# Fitting an antibody Fv to an acyl carrier protein

The target, an acyl carrier protein from Burkholderiaceae, posed a problem of mixed chemistry. Its site set hydrophobic helical side chains among serines and acidic loops, so a binder had to cover greasy surface without stranding polar groups. All structures and outcomes here were computed, and none was checked by experiment.

Target sequence: MADREFIDAFAALLEVPAERITDSFVMAEEAVWDSLAFLSTIALIDTHYQRVVDPVAIQSVVTFGELKRLIHAVEV

Starting heavy and light chains: VH: EVQLVESGGGVVQPGGSLRLSCAASGFTFNVYDMSWIRQAPGKGLEWVSGINVYLLKKYYRDSVKGRFTISRDNSRKTLYLQMNSLRAEDTAVYYCAREDIEILSGIWLDYWGQGTTVTVSS VL: DIVMTQTPLSLPVTPGEPASISCRSNQDLSKFPGGNSLEWYLQKPGQSPRLLIYKASNRASGVPDRFSGSGAGTDFTLRISRVEAEDVGVYYCMQSHRSPFTFGQGTKVDIK

Folding the sequences together gives this model.
């Protein structure tokens, strides 16, 4: 998985060390997980994967592993 | 033209309840987060509660948590604040405000209503 | 919670003279290039607050050029280059870096 640049950017967005961004990482437990972080994540996904993920689809995502599955599921 | 109009303020005894409304017009309501801010007589501004559009999260200052409930009705373009177990310290003018967002940059409160007055008196 | 401290709390002014208000945060408000999540609001007597400055230095639409914001990190300043009589009111800084959003105590600007 060539996700290192995304994980580094995502960790910076959330103000956590990159090594915390594992499949079990829960975004909503972070104080910085607000609408700015949420919408900025969509922009980071577009930048790193060239995919525009529907904000509604992300609403049910809890873990980083789930986020990755959503990104790859929308890859058509 | 962006407009926010609060209503539902009044005089109530301690322990009572009120429901505030904020009617929105002139913008696409269902894509903006919203906040309630209050100002006690002779005091400064105090953020009370916020509601996300996309995260579906509701935020409260600690002093109102468990007593106040923020909600929105996108079809009516209206923001609500249900206030229960009211206390004298909740006496204030209550404003609703729209949160504007610049992705990878910031959030701010760009438009405010005129306010509605809540008085909790024994 | 992020604590915002304004100085001075009261600022008597003479029309035509410059004025400055300081806002200090107990936490760094920078997060993204080109932005600090610090806003300035003016509440004129009997009115609701109005956005003046967002992201520390950007004037909101319809705000006159005599208002400017500066600063980064934890120290921010609102400047009025030539105070006019209509500028009286209470000025608040607010951080929007993290919920709960928090305001400074307010600076009352009034004519001497």
């Amino acid at each position: 998985m060539a996700d290192r640049e995304f994980i580094d950017a995502f960790a910076a967005l959330l103000e956590v060390p990159a090594e915390r961004i594992t499949d079990s990482f829960v975004m909503a437990e972070e104080a910085v997980w607000d609408s700015l972080a949420f919408l900025s994540t969509i922009a980071l996904i577009d930048t790193h994967y060239q995919r525009v993920v529907d904000p509604v689809a992300i609403q049910s995502v809890v873990t980083f592993g789930e986020l990755k599955r959503l990104i790859h599921a929308v890859e058509v | 033209e962006v407009q926010l109009v609060e209503s539902g303020g009044g005089v109530v005894q301690p322990g009572g309840s009120l429901r505030l409304s904020c009617a929105a017009s002139g913008f696409t309501f269902n894509v903006y987060d919203m906040s309630w801010i209050r100002q006690a007589p002779g005091k400064g501004l105090e953020w009370v509660s916020g509601i996300n559009v996309y995260l579906l999260k509701k935020y409260y200052r600690d002093s109102v948590k468990g007593r106040f409930t923020i909600s929105r009705d996108n079809s009516r373009k209206t923001l609500y604040l249900q206030m229960n177990s009211l206390r004298a310290e909740d006496t204030a003018v209550y404003y609703c405000a729209r949160e504007d967002i610049e992705i990878l940059s910031g959030i701010w409160l760009d438009y405010w209503g005129q306010g509605t007055t809540v008085t909790v008196s024994s | 919670d992020i604590v915002m401290t304004q100085t001075p709390l009261s600022l008597p002014v003479t029309p035509g003279e410059p004025a400055s208000i300081s806002c200090r945060s107990n936490q760094d408000l920078s997060k993204f290039p080109g932005g600090n999540s610090l806003e300035w609001y003016l509440q004129k007597p009997g009115q609701s607050p109005r956005l003046l400055i967002y992201k520390a230095s950007n004037r909101a639409s319809g705000v006159p050029d005599r208002f400017s914001g500066s600063g980064a990190g934890t120290d921010f300043t609102l400047r009025i280059s030539r105070v006019e009589a209509e500028d009286v009111g209470v000025y608040y800084c607010m951080q929007s870096h993290r919920s709960p959003f928090t305001f400074g105590q307010g600076t009352k600007v009034d004519i001497k």

Residues are numbered sequentially along each chain, not by an antibody scheme.

## 1. Heavy Y54L + light K31A

Heavy Y54L + light K31A was predicted to decrease affinity sharply. Heavy Y54, in CDR-H2, had lain against target F38, L39 and P55, with a backbone hydrogen bond to Q59. Light K31, in CDR-L1, had hydrogen-bonded to the target L13 backbone and paired with E15. The candidate had no reliable pose, and losing either the ring or the charge could have been responsible.

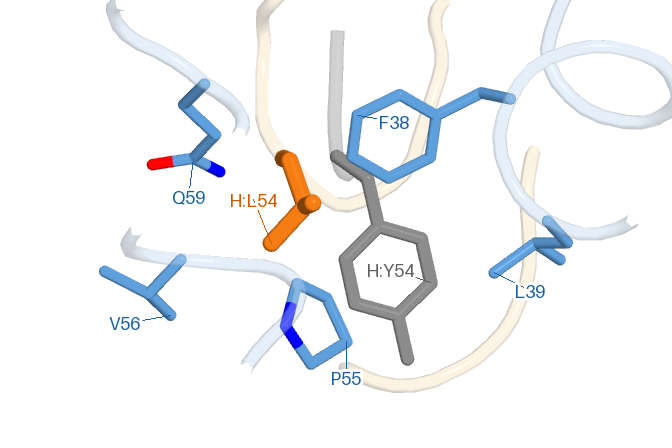
Heavy Y54L, laid onto the earlier pose near target F38, L39 and Q59, with the old side chain gray, the new one orange and target residues blue. Only one of the repeated predictions is pictured each time, with dashes for its possible hydrogen bonds; the text goes by what most predictions agree on, which may be fewer bonds.

## 2. Heavy D33E + heavy Y59W

Compared with the starting design, heavy D33E + heavy Y59W was predicted to reduce affinity. Heavy D33, in CDR-H1, had hydrogen-bonded to target S35, while heavy Y59 only grazed target W33 and D34. Both replacements added bulk, but without a dependable pose neither could be singled out.

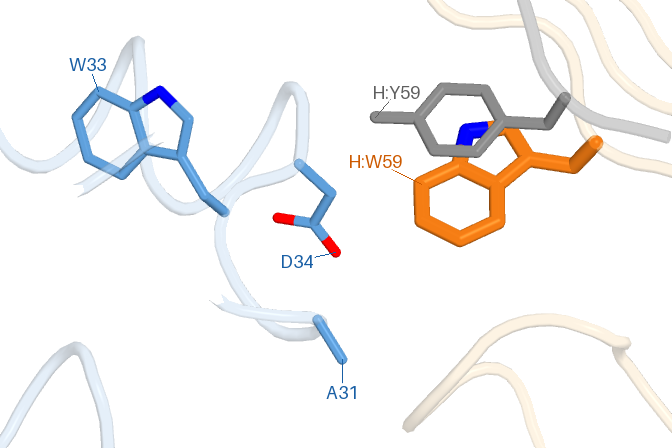
Heavy Y59W beside target W33 and D34.

## 3. Heavy V53L + heavy L55Y

With heavy V53L + heavy L55Y, the binder was expected to grip the target less well. Heavy V53 had merely brushed target Q59, whereas heavy L55 nestled against target W33, D34 and F38. Tyrosine may have been too large for that niche, though the candidate's placement was uncertain.

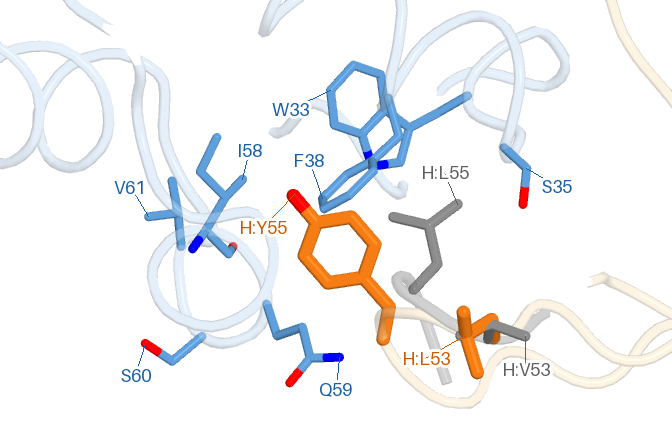
Heavy V53L + heavy L55Y, laid onto the earlier pose near target W33, F38 and Q59.

## 4. Heavy I101V + light H97N

The prediction was that heavy I101V + light H97N weakened binding greatly. Heavy I101, in CDR-H3, had covered target S35, L36 and L39, and light H97, in CDR-L3, sat just within reach of target E15. Valine offered less hydrophobic surface, a possible cost, but no trustworthy pose emerged.

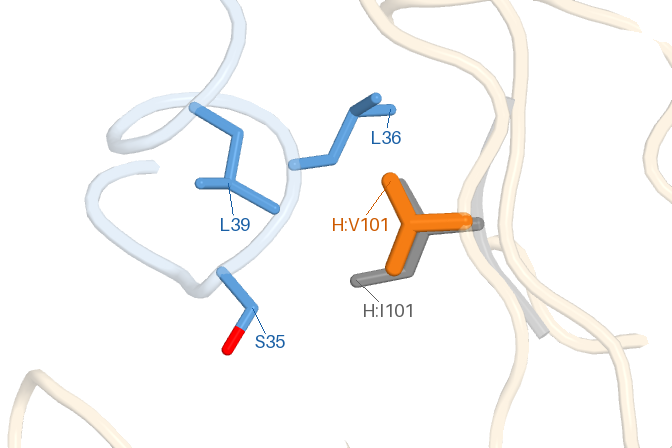
Heavy I101V beside target S35, L36 and L39.

## 5. Heavy D33Y

Heavy D33Y alone decreased predicted affinity steeply. It put a large ring where a short carboxylate had hydrogen-bonded to target S35. The complex could not be modelled reliably, and crowding or loss of that bond was a plausible cause.

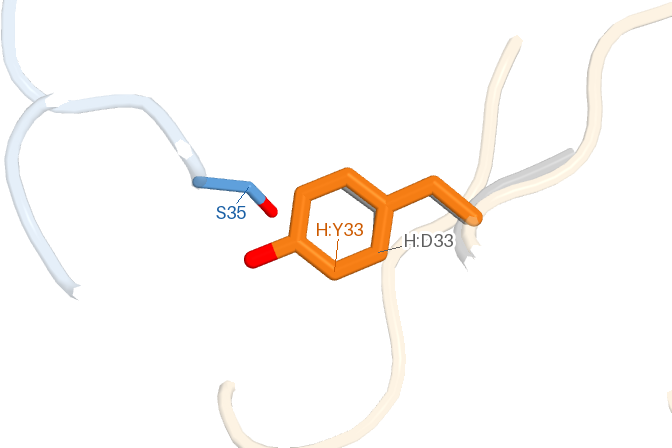
Heavy D33Y, laid onto the earlier pose beside target S35.

## 6. Heavy L56M + light F32Y

Heavy L56M + light F32Y was predicted to lower affinity relative to the start. Heavy L56 had hardly met target Q59, while light F32 rested on target L13 and L36. A hydroxyl might have been unwelcome between those leucines, but the pose was unresolved and the methionine was not tested separately.

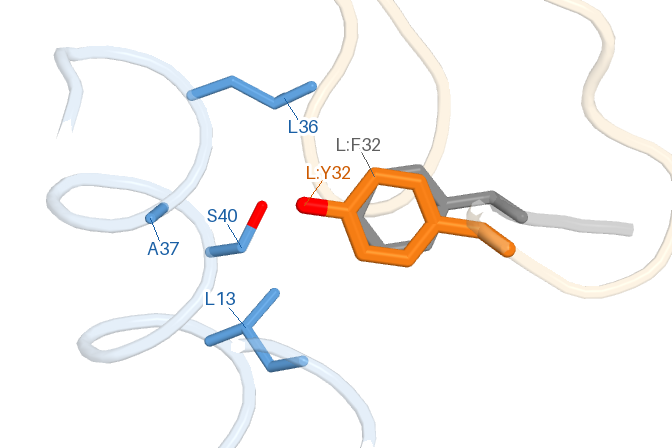
Light F32Y near target L13, L36 and S40.

## 7. Heavy D33N

With heavy D33N, the modelled grip was poorer, and no convincing pose was found. Asparagine kept aspartate's size but dropped its charge. Together with the glutamate and tyrosine candidates, this suggested that the target S35 hydroxyl favored a partner both short and anionic.

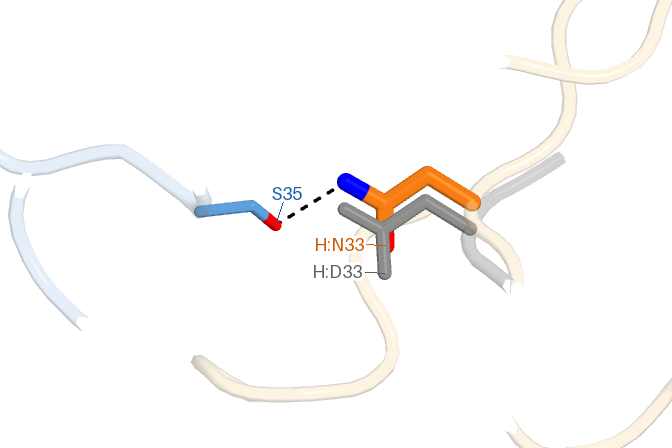
Heavy D33N beside target S35.

## 8. Heavy N52G

Heavy N52G was expected to strengthen binding. Asparagine had hydrogen-bonded to target S35, which glycine only skimmed. Elsewhere, light H97 gained a hydrogen bond to target E15, and heavy Y54 left target P55. Removing the side chain may have let the binder settle differently, outweighing the lost bond. This became the best design so far.

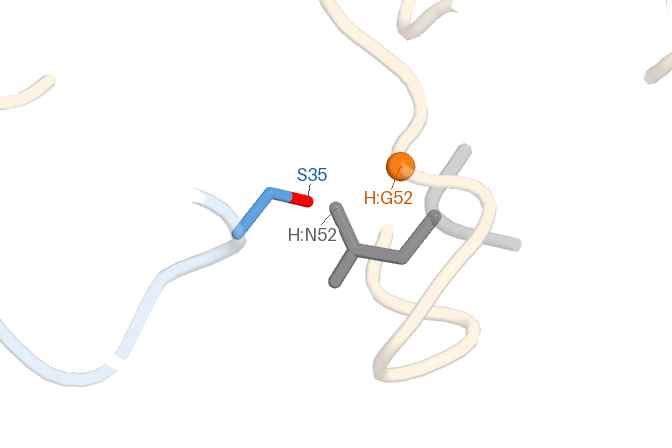
Heavy N52G beside target S35.

## 9. Heavy Y54I + heavy I101L

Within the new design, heavy Y54I + heavy I101L decreased computed affinity. Heavy I54 kept target F38, L39 and the backbone bond to Q59, but traded packing on S35 for packing on Q59. Heavy L101 held target S35 and L39 but lost L36. Both side chains remained hydrophobic, so shape seemed to matter at one or both positions.

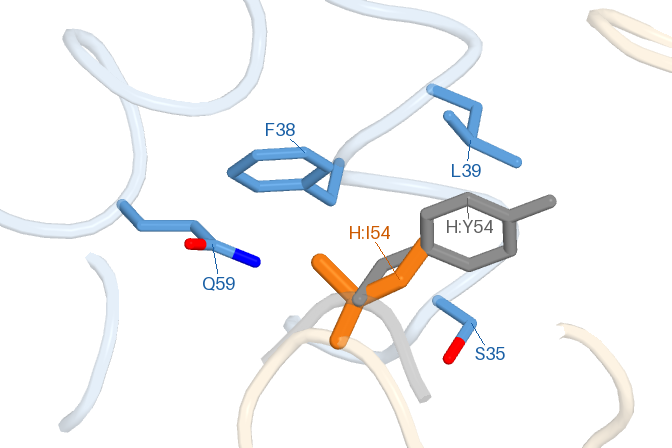
Heavy Y54I among target S35, F38, L39 and Q59.

## 10. Heavy Y54S + heavy K57Y

Against the best design so far, heavy Y54S + heavy K57Y was predicted to reduce affinity severely. Serine removed the ring covering target F38 and L39, and tyrosine displaced the lysine that had hydrogen-bonded to the target W33 backbone. The candidate could not be placed with confidence, and either loss may have contributed.

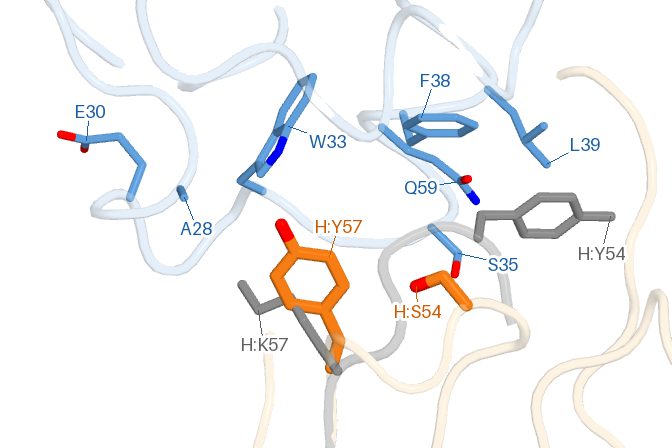
Heavy Y54S + heavy K57Y, laid onto the earlier pose near target W33, F38 and L39.

## 11. Heavy G52I + light R98G

With heavy G52I + light R98G, the predicted grip was far weaker. Isoleucine filled the space beside target S35, while glycine removed the salt bridge that light R98 had by then formed with target E15. Crowding and lost charge pairing were both plausible, but no firm pose was available to distinguish them.

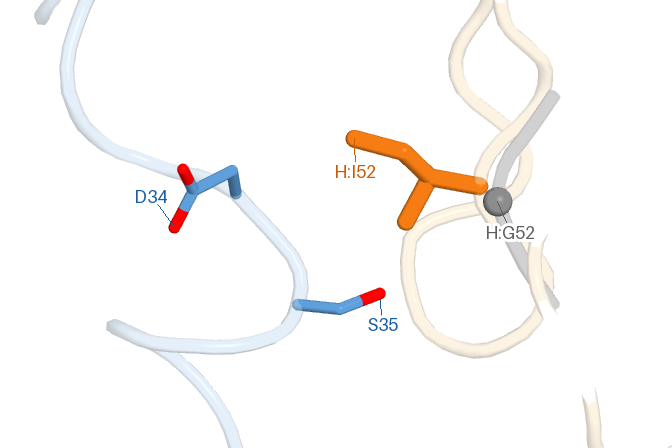
Heavy G52I beside target D34 and S35.

## 12. Heavy S105G + light K31R

The expectation was that heavy S105G + light K31R strengthened binding. Heavy position 105 only grazed target L36, before and after. Light R31 lay against target L36, giving up the lysine's packing and hydrogen bond at L13. These contacts did not clearly explain the gain, and both replacements were carried forward.

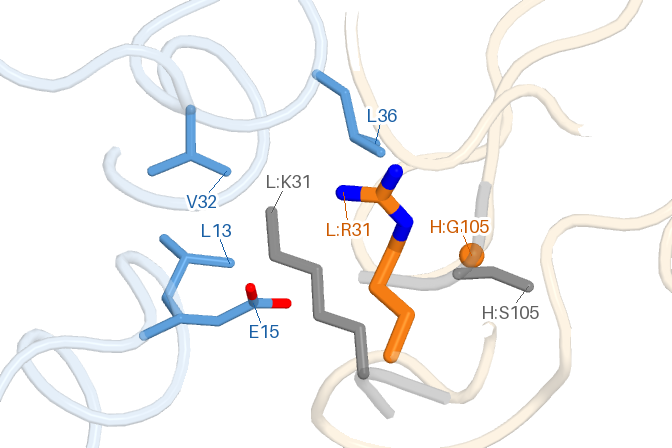
Light K31R + heavy S105G near target L13, E15 and L36.

## 13. Light P33F + light H97R

Light P33F + light H97R increased predicted affinity. Light P33 had made no consistent contact, but phenylalanine reached target A9, L13 and L44. Light R97 turned histidine's hydrogen bond with target E15 into a salt bridge. Heavy K57 also gained a bond to the target E30 backbone, while light R31 left target L36 and light F32 left target A9. Hydrophobic burial, charge pairing or both probably helped, and the pair was kept.

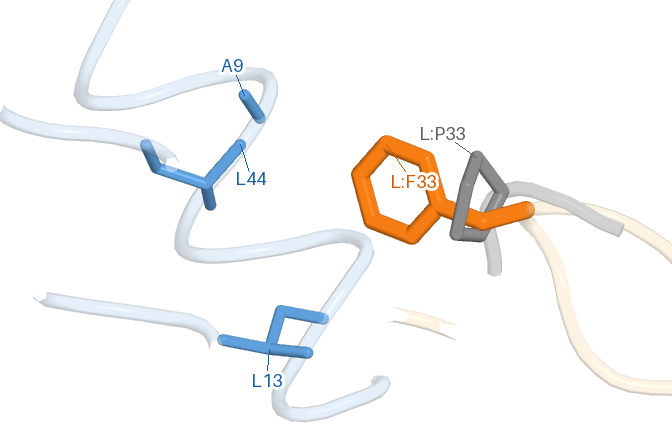
Light P33F against target A9, L13 and L44.

## 14. Light F33Y + light R97K

Compared with the best design so far, light F33Y + light R97K was predicted to enhance affinity. Light Y33 stayed on target L13 and L44 and exchanged A9 for A12, while light K97 preserved the salt bridge to target E15. Light R31 returned to target L36, and light F32 gained a backbone hydrogen bond to target E15. CDR-L1 may have seated better, and both replacements were retained.

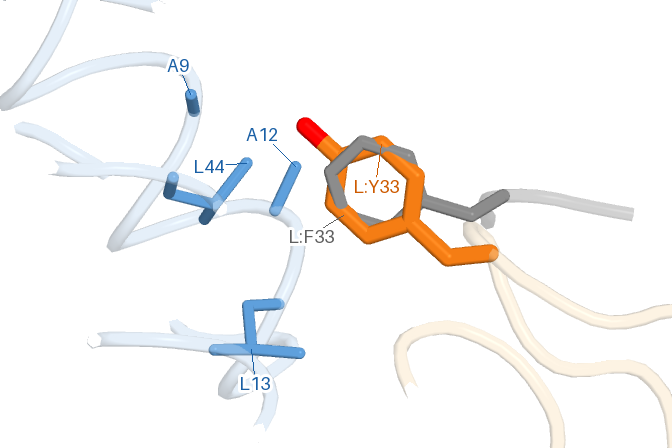
Light F33Y among target A9, A12, L13 and L44.

## 15. Heavy I101V + light K97R

With heavy I101V + light K97R, the binder was expected to hold the target less firmly. Heavy V101 kept target L36 but no longer reached S35 or L39. Light R97 still paired with target E15, though light F32 lost its backbone bond there. Thinner packing fitted the earlier valine result, but neither candidate isolated it.

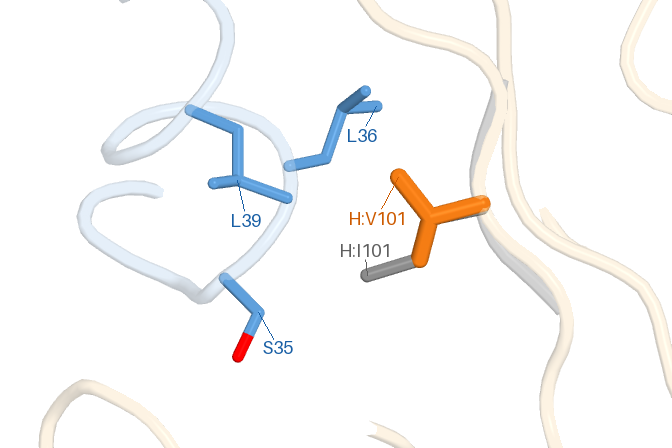
Heavy I101V near target S35, L36 and L39.

## 16. Heavy Y54S + light Y33I

The prediction was that heavy Y54S + light Y33I weakened binding. Heavy S54 kept target F38 and the backbone bond to Q59 but lost L39. Light I33 kept target A12 and L13 but fell short of L44. Light F32 gained packing on target E15, apparently too little to offset the missing rings.

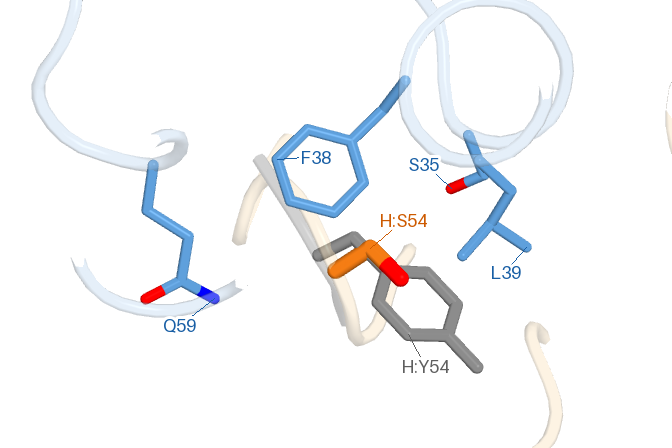
Heavy Y54S near target F38, L39 and Q59.

## The resulting design

Candidate 14 was the best overall, with a confidently modelled interface and predicted binding far stronger than at the start. It carried heavy N52G + heavy S105G + light K31R + light P33Y + light H97K.

Final heavy and light chains: VH: EVQLVESGGGVVQPGGSLRLSCAASGFTFNVYDMSWIRQAPGKGLEWVSGIGVYLLKKYYRDSVKGRFTISRDNSRKTLYLQMNSLRAEDTAVYYCAREDIEILGGIWLDYWGQGTTVTVSS VL: DIVMTQTPLSLPVTPGEPASISCRSNQDLSRFYGGNSLEWYLQKPGQSPRLLIYKASNRASGVPDRFSGSGAGTDFTLRISRVEAEDVGVYYCMQSKRSPFTFGQGTKVDIK

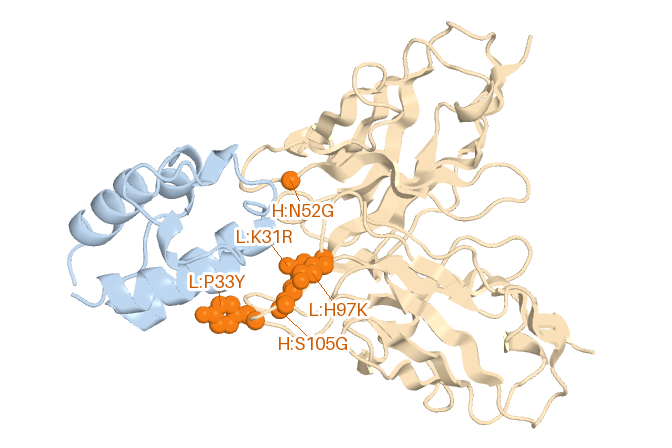
The whole final complex, with the target pale blue, the binder pale orange and side chains that differ from the start as orange spheres.

## What the target wanted

The predictions favored broad hydrophobic coverage of the target's helices. Heavy Y54 and L55 covered target F38, while heavy I101, I103 and I107 spread over target L36 and L39. Heavy L104 met target S40 and L44, and an aromatic ring at light 33 spanned target L13 and L44.

Among polar groups, they favored aspartate at heavy 33 for target S35, with glycine nearby at heavy 52. Positive side chains at light 97 and 98 suited target E15, and heavy K57 bonded to the backbone of target E30 and W33.

They argued against enlarging or neutralizing heavy D33. More tentatively, since these replacements came in pairs, they disfavored losing the ring at heavy 54 or light 33, shortening or reshaping heavy I101, putting bulk at heavy 52, and removing positive charge near target E15.